Nanobody design against A-type ATP synthase subunit C

The site on subunit C (atpC) of the Archaeoglobus fulgidus A-type ATP synthase posed a problem of mixed chemistry. Its largely helical surface placed acidic and basic side chains among nonpolar ones, so a binder had to cover greasy patches without cutting charges off from water or a partner. All structures, contacts and binding outcomes here were computed, and none was measured.

Target sequence: MITMIYKGNRAAWAYIVARTKVMKSRLLKPEDFRKLLNMEFDEIVRYIGETEYKKEIDELGYKFTGPRLLDHALYANLARTYRKLIEVSFGASKFLIMKYLEKWDVWNIINIIRGKMANVQPEVVDDILVPAGERDMDFWKTLLVKDIEEIVKSFEGTPYYEPLSKIGSEDMSKIEDGLYKVYYRELLKLNPSDFAMKLFLDFIKMEIDIRNVKTLLRLKAEDATPDEIMECTIPGGYELTEEELRKLAAMPIDEMIKALEGYWFWNDVQIEGKEVAAVEIEFDKVWIKTISKRASNYPLSILPVLQYIVLKKVEVDNLRVLGWGKYYGLPSEEIERQMVIL

Starting nanobody: QVQLQESGGGLVQAGGSLRLSCTTSGFTFSSYAFSWFRQAPGEEREFVGAISRSGGSTYYADSVKGRFTISRDNAKNTFYLQMNSLKTEDTAVYYCAAKYTWGYKLSPFEYDYWGQGTQVTVSS

In silico complex, binder last:
Amino acid sequence: MITMIYKGNRAAWAYIVARTKVMKSRLLKPEDFRKLLNMEFDEIVRYIGETEYKKEIDELGYKFTGPRLLDHALYANLARTYRKLIEVSFGASKFLIMKYLEKWDVWNIINIIRGKMANVQPEVVDDILVPAGERDMDFWKTLLVKDIEEIVKSFEGTPYYEPLSKIGSEDMSKIEDGLYKVYYRELLKLNPSDFAMKLFLDFIKMEIDIRNVKTLLRLKAEDATPDEIMECTIPGGYELTEEELRKLAAMPIDEMIKALEGYWFWNDVQIEGKEVAAVEIEFDKVWIKTISKRASNYPLSILPVLQYIVLKKVEVDNLRVLGWGKYYGLPSEEIERQMVIL
Amino acid sequence: QVQLQESGGGLVQAGGSLRLSCTTSGFTFSSYAFSWFRQAPGEEREFVGAISRSGGSTYYADSVKGRFTISRDNAKNTFYLQMNSLKTEDTAVYYCAAKYTWGYKLSPFEYDYWGQGTQVTVSS
Repeated sequence: MITMIYKGNRAAWAYIVARTKVMKSRLLKPEDFRKLLNMEFDEIVRYIGETEYKKEIDELGYKFTGPRLLDHALYANLARTYRKLIEVSFGASKFLIMKYLEKWDVWNIINIIRGKMANVQPEVVDDILVPAGERDMDFWKTLLVKDIEEIVKSFEGTPYYEPLSKIGSEDMSKIEDGLYKVYYRELLKLNPSDFAMKLFLDFIKMEIDIRNVKTLLRLKAEDATPDEIMECTIPGGYELTEEELRKLAAMPIDEMIKALEGYWFWNDVQIEGKEVAAVEIEFDKVWIKTISKRASNYPLSILPVLQYIVLKKVEVDNLRVLGWGKYYGLPSEEIERQMVIL
Repeated sequence: QVQLQESGGGLVQAGGSLRLSCTTSGFTFSSYAFSWFRQAPGEEREFVGAISRSGGSTYYADSVKGRFTISRDNAKNTFYLQMNSLKTEDTAVYYCAAKYTWGYKLSPFEYDYWGQGTQVTVSS
């Protein structure tokens, strides 16, 4: 019964929130990243080998070196962390965590296909797979050796088949958009039958808004038509409804930017003298600040768990940018510019 | 259809020069950042250099700094790699790659589109 699946009270959430607080305490802090920015690549690997990533660095260090060691360790740790959250959860929390983490199936599909298209060796694609959903690592490794047509057939009978069937006739960016549209559409079918589900769905809708404002700004900068913009956006936003997006897409870019100032994601963003293309990181920062504030307001709910899931991914992304940048000798200021540090 | 095609590869003696071209079609060239990658036999594909979508920022791997120069010509939809003072360790298949972004990306998994590659062989 839906009520039984989604039903939760403050006492029922206390356990998973307590477990999540312990995991969150092991996240790297801004001062850790400032130290890392001053290190060389090998120093960075040793530093993170004394953190939450120790297990993966130790296990993989005998087989891999360089950025592959880092990528594989970071994504393996991400997968282990997400599976641990599922393992220690139950009832409504487990259901929502598993539904949210299904986005990693989309991640795995996209990267396997991009690897095939770029003629990347399967063992290199393996470095970045995240088996965080119901499909295990053995499933994903099987796909690594299939051709694209066989991969598409593996998703027959799922909602993901429809966008995948268009490979070859559509640009890969449109295939990716289609996969995420399916993911979010299936999530939005969940009924807001109680307060716990409403908090989850509002979070999803706000995440859609962040994705859509980035898409809107990018495509306006490319002079895309309103119809082309709407094709690339995800329905079901919190304030950026389809009606609102169509109105914005029809505006000249300067008028559109002024109109955007009225939305929830703009309250903490100041775009003084900045290029439109430079604001993507600022929206990521706004998202993190927003989910952190909402989690603080509803501390015995799914929100602290979702906050942690997002923060862990941001940490992995920051470490990847840092590691690859240092390995290839890029200036620290260029590396830092691509990181999300609050 | 989006296409990237490398050209200009070949055999050259150490100390020599080559200029690679990456000609593109099927997208708005000026909206993309571009990178060169290379892959020697039995080795991982590695970053060589990148140029931002505006052309205002270029970045190079330490192994090629001062020897290689990246440029783009938006009017010709073409992206270039000028390679000078070539060494035998520069021998590889060179790939161009494109990504919609306001920055640059160093991992090959970040790139949306790829060329088929052109062989560069540097003899001693």

Residues were numbered sequentially along each chain, with no antibody numbering scheme. The starting nanobody could not be placed reliably on the target.

1. The first mutant changed binder F to R at position 27 in CDR1, with W to Y at 102 and G to R at 103 in CDR3. It was predicted to bind as poorly as the start. Neither design had a dependable binding mode, so contacts could not explain the result, and the start was retained.

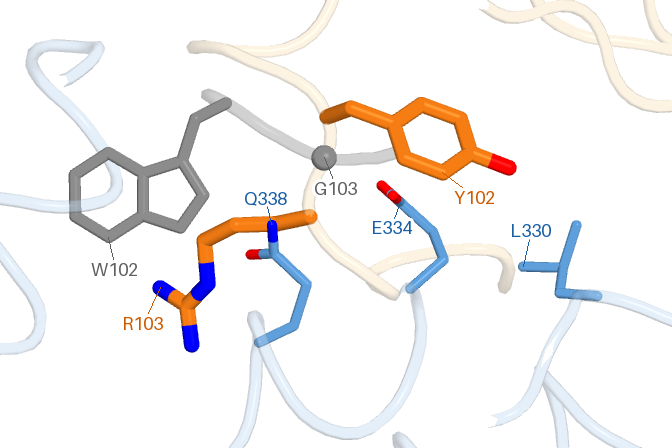
W to Y at 102 and G to R at 103, with the old binder overlaid on the new pose, old side chains in gray, new ones in orange, and target L330, E334 and Q338 in blue. These views use one predicted model apiece and draw its polar contacts as dashes; the text goes by what most predictions agree on, which may be fewer bonds.

2. This mutant combined S to R at position 57 in CDR2 with T to V at 101, W to Y at 102, G to R at 103 and K to L at 105 in CDR3. There was reason to expect binding neither stronger nor weaker than that of the start. Its placement remained uncertain, and the substitutions were set aside.

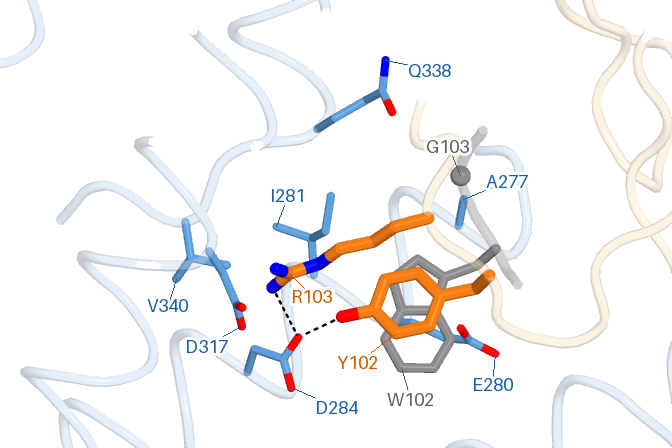
Overlay of W to Y at 102 and G to R at 103, with target E280, I281, D284, D317 and Q338.

3. G to R at position 103 alone, when compared with the start, produced equally poor predicted binding. Replacing a flexible glycine with a long, positive side chain was not enough to define an interface, and the start remained the best design so far.

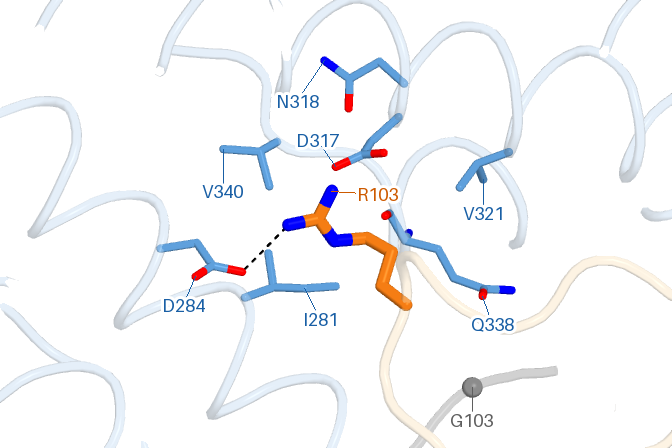
Overlay of G to R at 103, with target D284, D317, V321 and Q338.

4. Predicted affinity after S to T at position 31 in CDR1 and G to R at 103 was unchanged from the start. Threonine added only a methyl group, and there were still no trustworthy contacts to interpret. The pair was dropped.

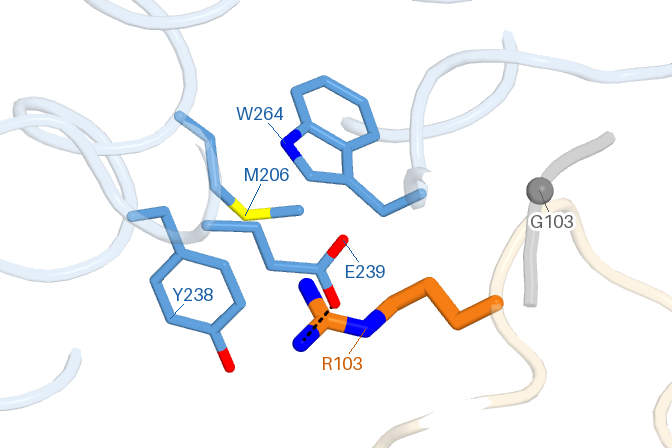
Overlay of G to R at 103, with target M206, Y238, E239 and W264.

5. Once W to Y at position 102, G to R at 103, Y to W at 104 and K to Y at 105 were in the sequence, predicted affinity was far higher than for the start. CDR3 now had a defined place on the target. Binder Y102 lay against target A277, E280 and I281 and hydrogen-bonded to D284, a setting suited to a ring with a polar tip. Binder R103 and Y105 both touched target V321. R103 also hydrogen-bonded to the backbone of target Q338, while binder W104 rested on that glutamine and made a hydrogen bond to it through its own backbone. The substitutions at 102 and 103 had appeared earlier without benefit, suggesting a role for 104, 105 or the combination. All four were carried forward.

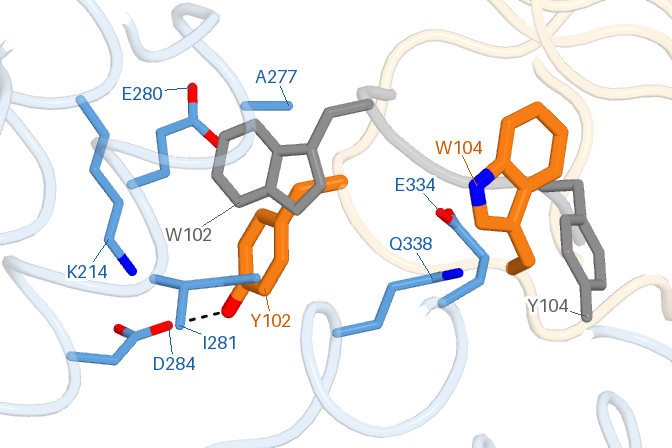
Overlay of W to Y at 102 and Y to W at 104, with target A277, E280, I281, D284, E334 and Q338.

6. Here S to N at position 31, R to Q at 103, Y to E at 105 and L to I at 106 were examined. Modelled binding was greatly diminished relative to mutant 5. Before, binder R103 and Y105 had covered target V321, binder L106 had met target Y328, and binder S31 had grazed target E222. Afterwards the nanobody could no longer be placed with confidence. A carboxylate beside nonpolar V321 may have been costly, but no substitution was isolated. Mutant 5 was retained.

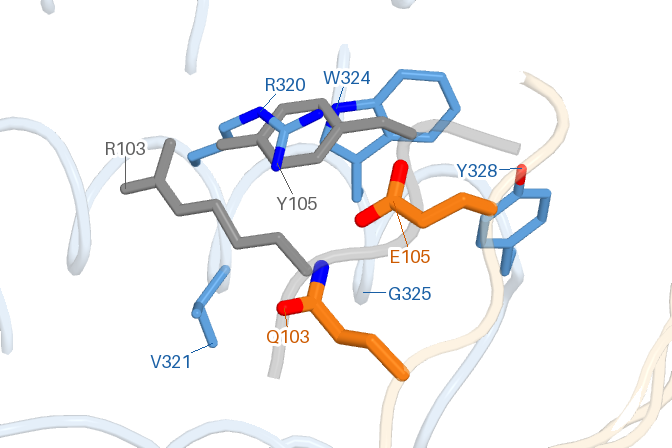
Overlay of R to Q at 103 and Y to E at 105, with target R320, V321, W324 and Y328.

7. The mutant with F to T at position 109 in CDR3 was predicted to keep about the affinity of mutant 5. Phenylalanine had contacted target G115, V120, V124, V125 and I128. Threonine kept only I128 of these, but preserved the hydrogen bond from the binder backbone to target R114. The large ring therefore seemed dispensable, although mutant 5 stayed the best design so far.

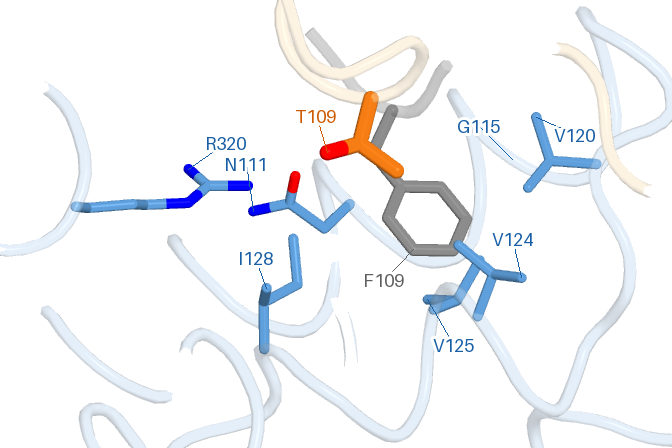
F to T at 109, with target G115, V120, V124, V125 and I128.

8. For F to R at position 27, R to S at 53, S to R at 57 and F to T at 109 together, there was reason to expect stronger binding than with mutant 5. Binder positions 27 and 57 had lacked stable contacts, and their arginines now formed salt bridges with target E222 and E334, respectively. In CDR2, binder S53 hydrogen-bonded to target E275, whereas R53 had only brushed target V276. Binder T109 lay against target V124, V125 and I128. Elsewhere, binder Y32 and Y100 gained hydrogen bonds to target E222 and E280, respectively, while binder Y102 left target A277. Better pairing with the target's glutamates plausibly explained the gain, and all four substitutions were kept.

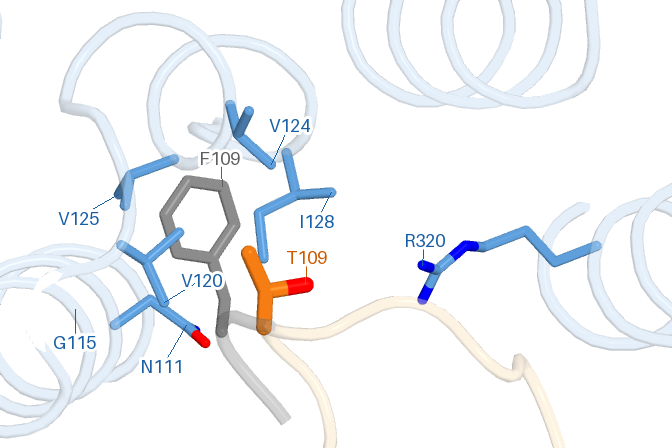
F to T at 109 in mutant 8, with target V120, V124, V125 and I128.

9. Y to V at position 102 and S to Y at 107 in CDR3, when compared with mutant 8, produced looser predicted binding. Binder Y107 kept serine's contact with target W324, reached target I128 and R320, and hydrogen-bonded to the backbone of target V124. However, binder V102, shorter and without a hydroxyl, lost the contacts with target E280, I281 and D284. Binder R27 also lost its salt bridge to target E222. The losses apparently outweighed the gains, and neither substitution was kept.

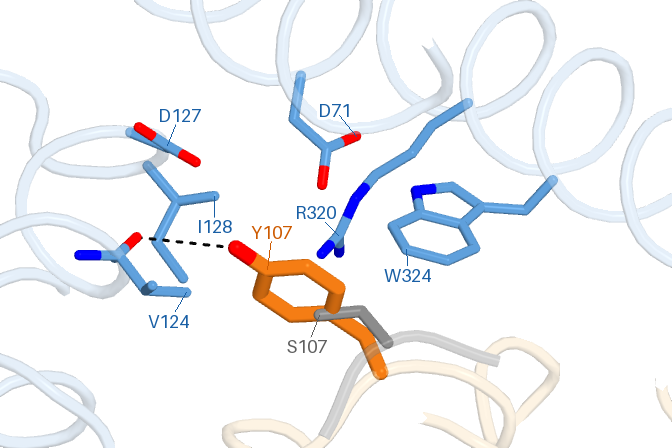
S to Y at 107, with target V124, I128, R320 and W324.

10. Computed affinity after Y to N at position 105 and L to W at 106 was reduced relative to mutant 8. Binder N105 touched target W324, giving up tyrosine's contacts with target R320 and V321. Binder W106 kept leucine's contacts with target W324 and Y328 and added L330. Further away, the salt bridges from binder E44 to target R68 and binder R57 to target E334 disappeared. These losses, or the uncovering of V321, may have been responsible. Mutant 8 was retained.

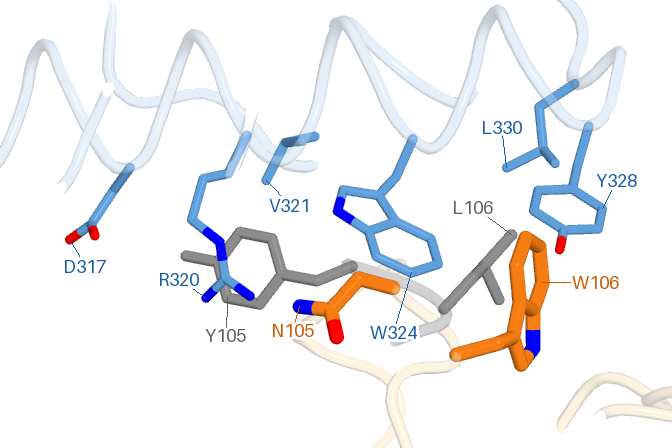
Y to N at 105 and L to W at 106, with target R320, V321, W324, Y328 and L330.

11. Once Y to L at position 105 and L to T at 106 were in place, expected affinity was far higher than for mutant 8. Binder Y105 had touched target R320 and V321, whereas L105 nestled among target V321, G325, L330, I335 and Q338, with its backbone hydrogen-bonded to Q338. Binder T106 traded leucine's packing against target W324 and Y328 for a hydrogen bond to target R320 and another from its own backbone to Y328. Binder Y59 gained a hydrogen bond to target E334, while binder Y32 lost contact with target E222. A branched hydrocarbon in the largely nonpolar pocket, followed by a small polar residue, seemed to fit well. Context probably mattered, since L105 had not rescued mutant 2. Both substitutions were carried forward.

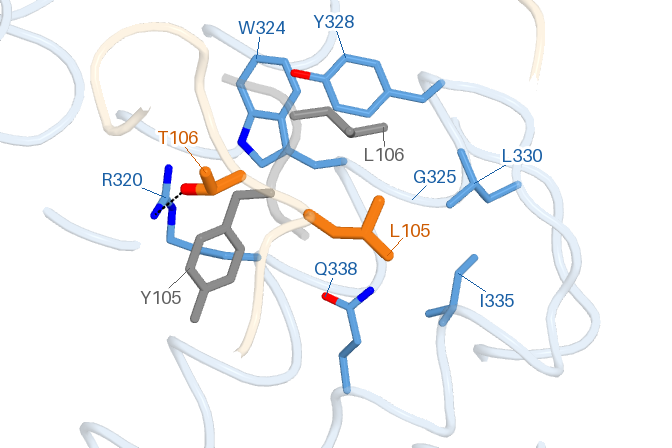
Y to L at 105 and L to T at 106, with target R320, G325, Y328, L330, I335 and Q338.

12. Here S to T at position 31 was examined alone. Predicted binding was essentially unaffected relative to mutant 11. Serine had only skimmed target A221 and E222, while threonine sat against both and hydrogen-bonded to E222. Binder R103 lost its salt bridge to target D317, possibly offsetting that gain. The substitution was not kept.

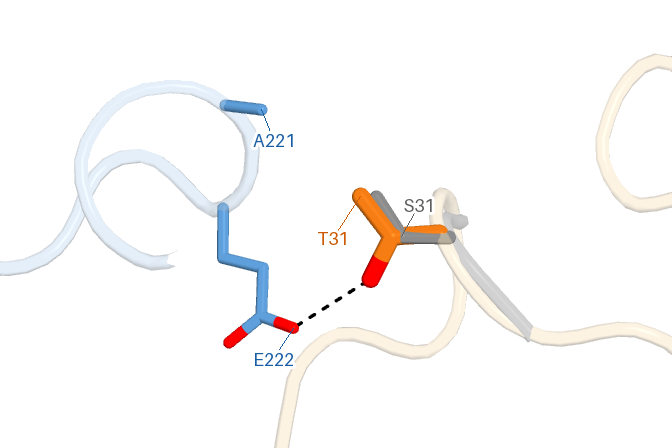
S to T at 31, with target A221 and E222.

13. The mutant with S to T at position 31 and S to N at 52 in CDR2 was predicted to keep roughly the affinity of mutant 11. Binder T31 again engaged target A221 and E222 and also reached V276, while neither residue at binder position 52 made lasting contact. Binder R103 exchanged its salt bridge with target D317 for a hydrogen bond to that residue's backbone. The changes appeared to balance, and mutant 11 was retained.

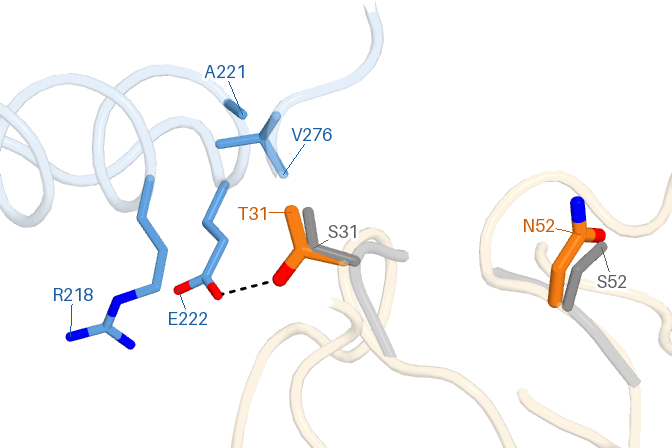
S to T at 31 and S to N at 52, with target R218, A221, E222 and V276.

14. Modelled affinity after A to V at position 33 in CDR1, with Y to F at 100 and T to V at 109 in CDR3, was reduced relative to mutant 11. Binder position 33 had no stable contact before or after, and binder V109 kept target V120 and V125 while exchanging V124 for I128. Binder F100 still lay against target R218 and E280 and added V276, but lacked the hydroxyl to hydrogen-bond to E280. Binder T106 also lost its hydrogen bond to target R320. These losses may have outweighed new polar contacts in CDR1, although no single substitution could be blamed. None was kept.

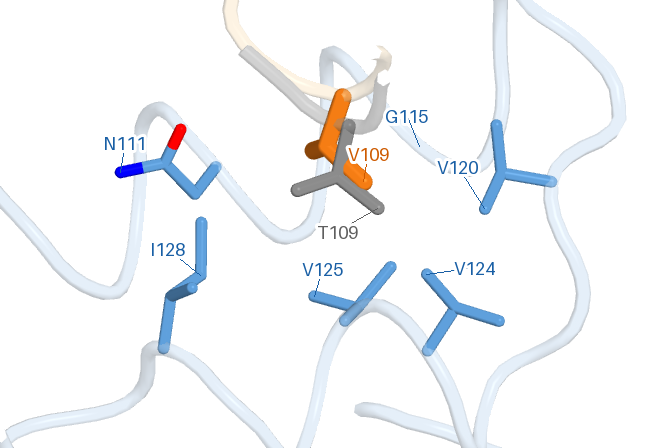
T to V at 109, with target V120, V124, V125 and I128.

Mutant 11 was the best design overall, with a confidently modelled interface and far better predicted binding than the start. It carried the new binder residues R27, S53, R57, Y102, R103, W104, L105, T106 and T109.

Final sequence: QVQLQESGGGLVQAGGSLRLSCTTSGRTFSSYAFSWFRQAPGEEREFVGAISSSGGRTYYADSVKGRFTISRDNAKNTFYLQMNSLKTEDTAVYYCAAKYTYRWLTSPTEYDYWGQGTQVTVSS

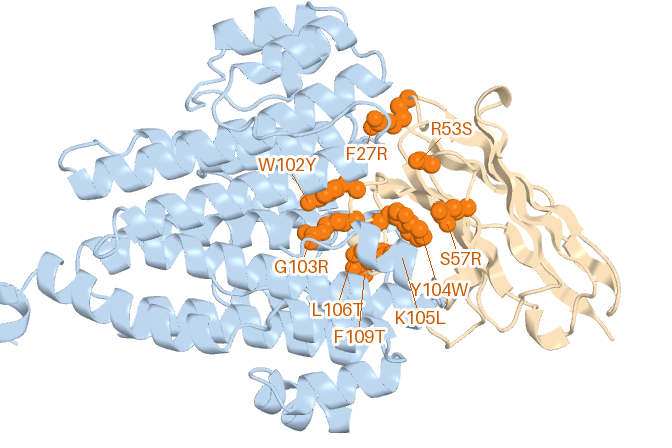
The final complex, with the target in pale blue, the binder in pale orange and side chains that differ from the start as orange spheres.

The predictions favored an interface carried by CDR3. They preferred tyrosines at binder positions 100 and 102, whose rings packed while their hydroxyls could reach target E280 and D284. Binder R103 paired with target D317, and binder W104 covered target L330 and Q338. The preferred pair at 105 and 106 was leucine, in the pocket around target V321 and I335, and threonine, bonded to target R320. Threonine also sufficed at binder position 109. Arginines at 27 and 57 and serine at 53 were favored only as part of a group, and binder R57 ended up near the like charge of target R337.

The predictions disfavored combinations that removed the hydroxyl at 100, shrank 102 to valine, or put an acidic or small polar side chain at 105. Extra contacts from bulky rings at 106 or 107 did not make up for the accompanying losses.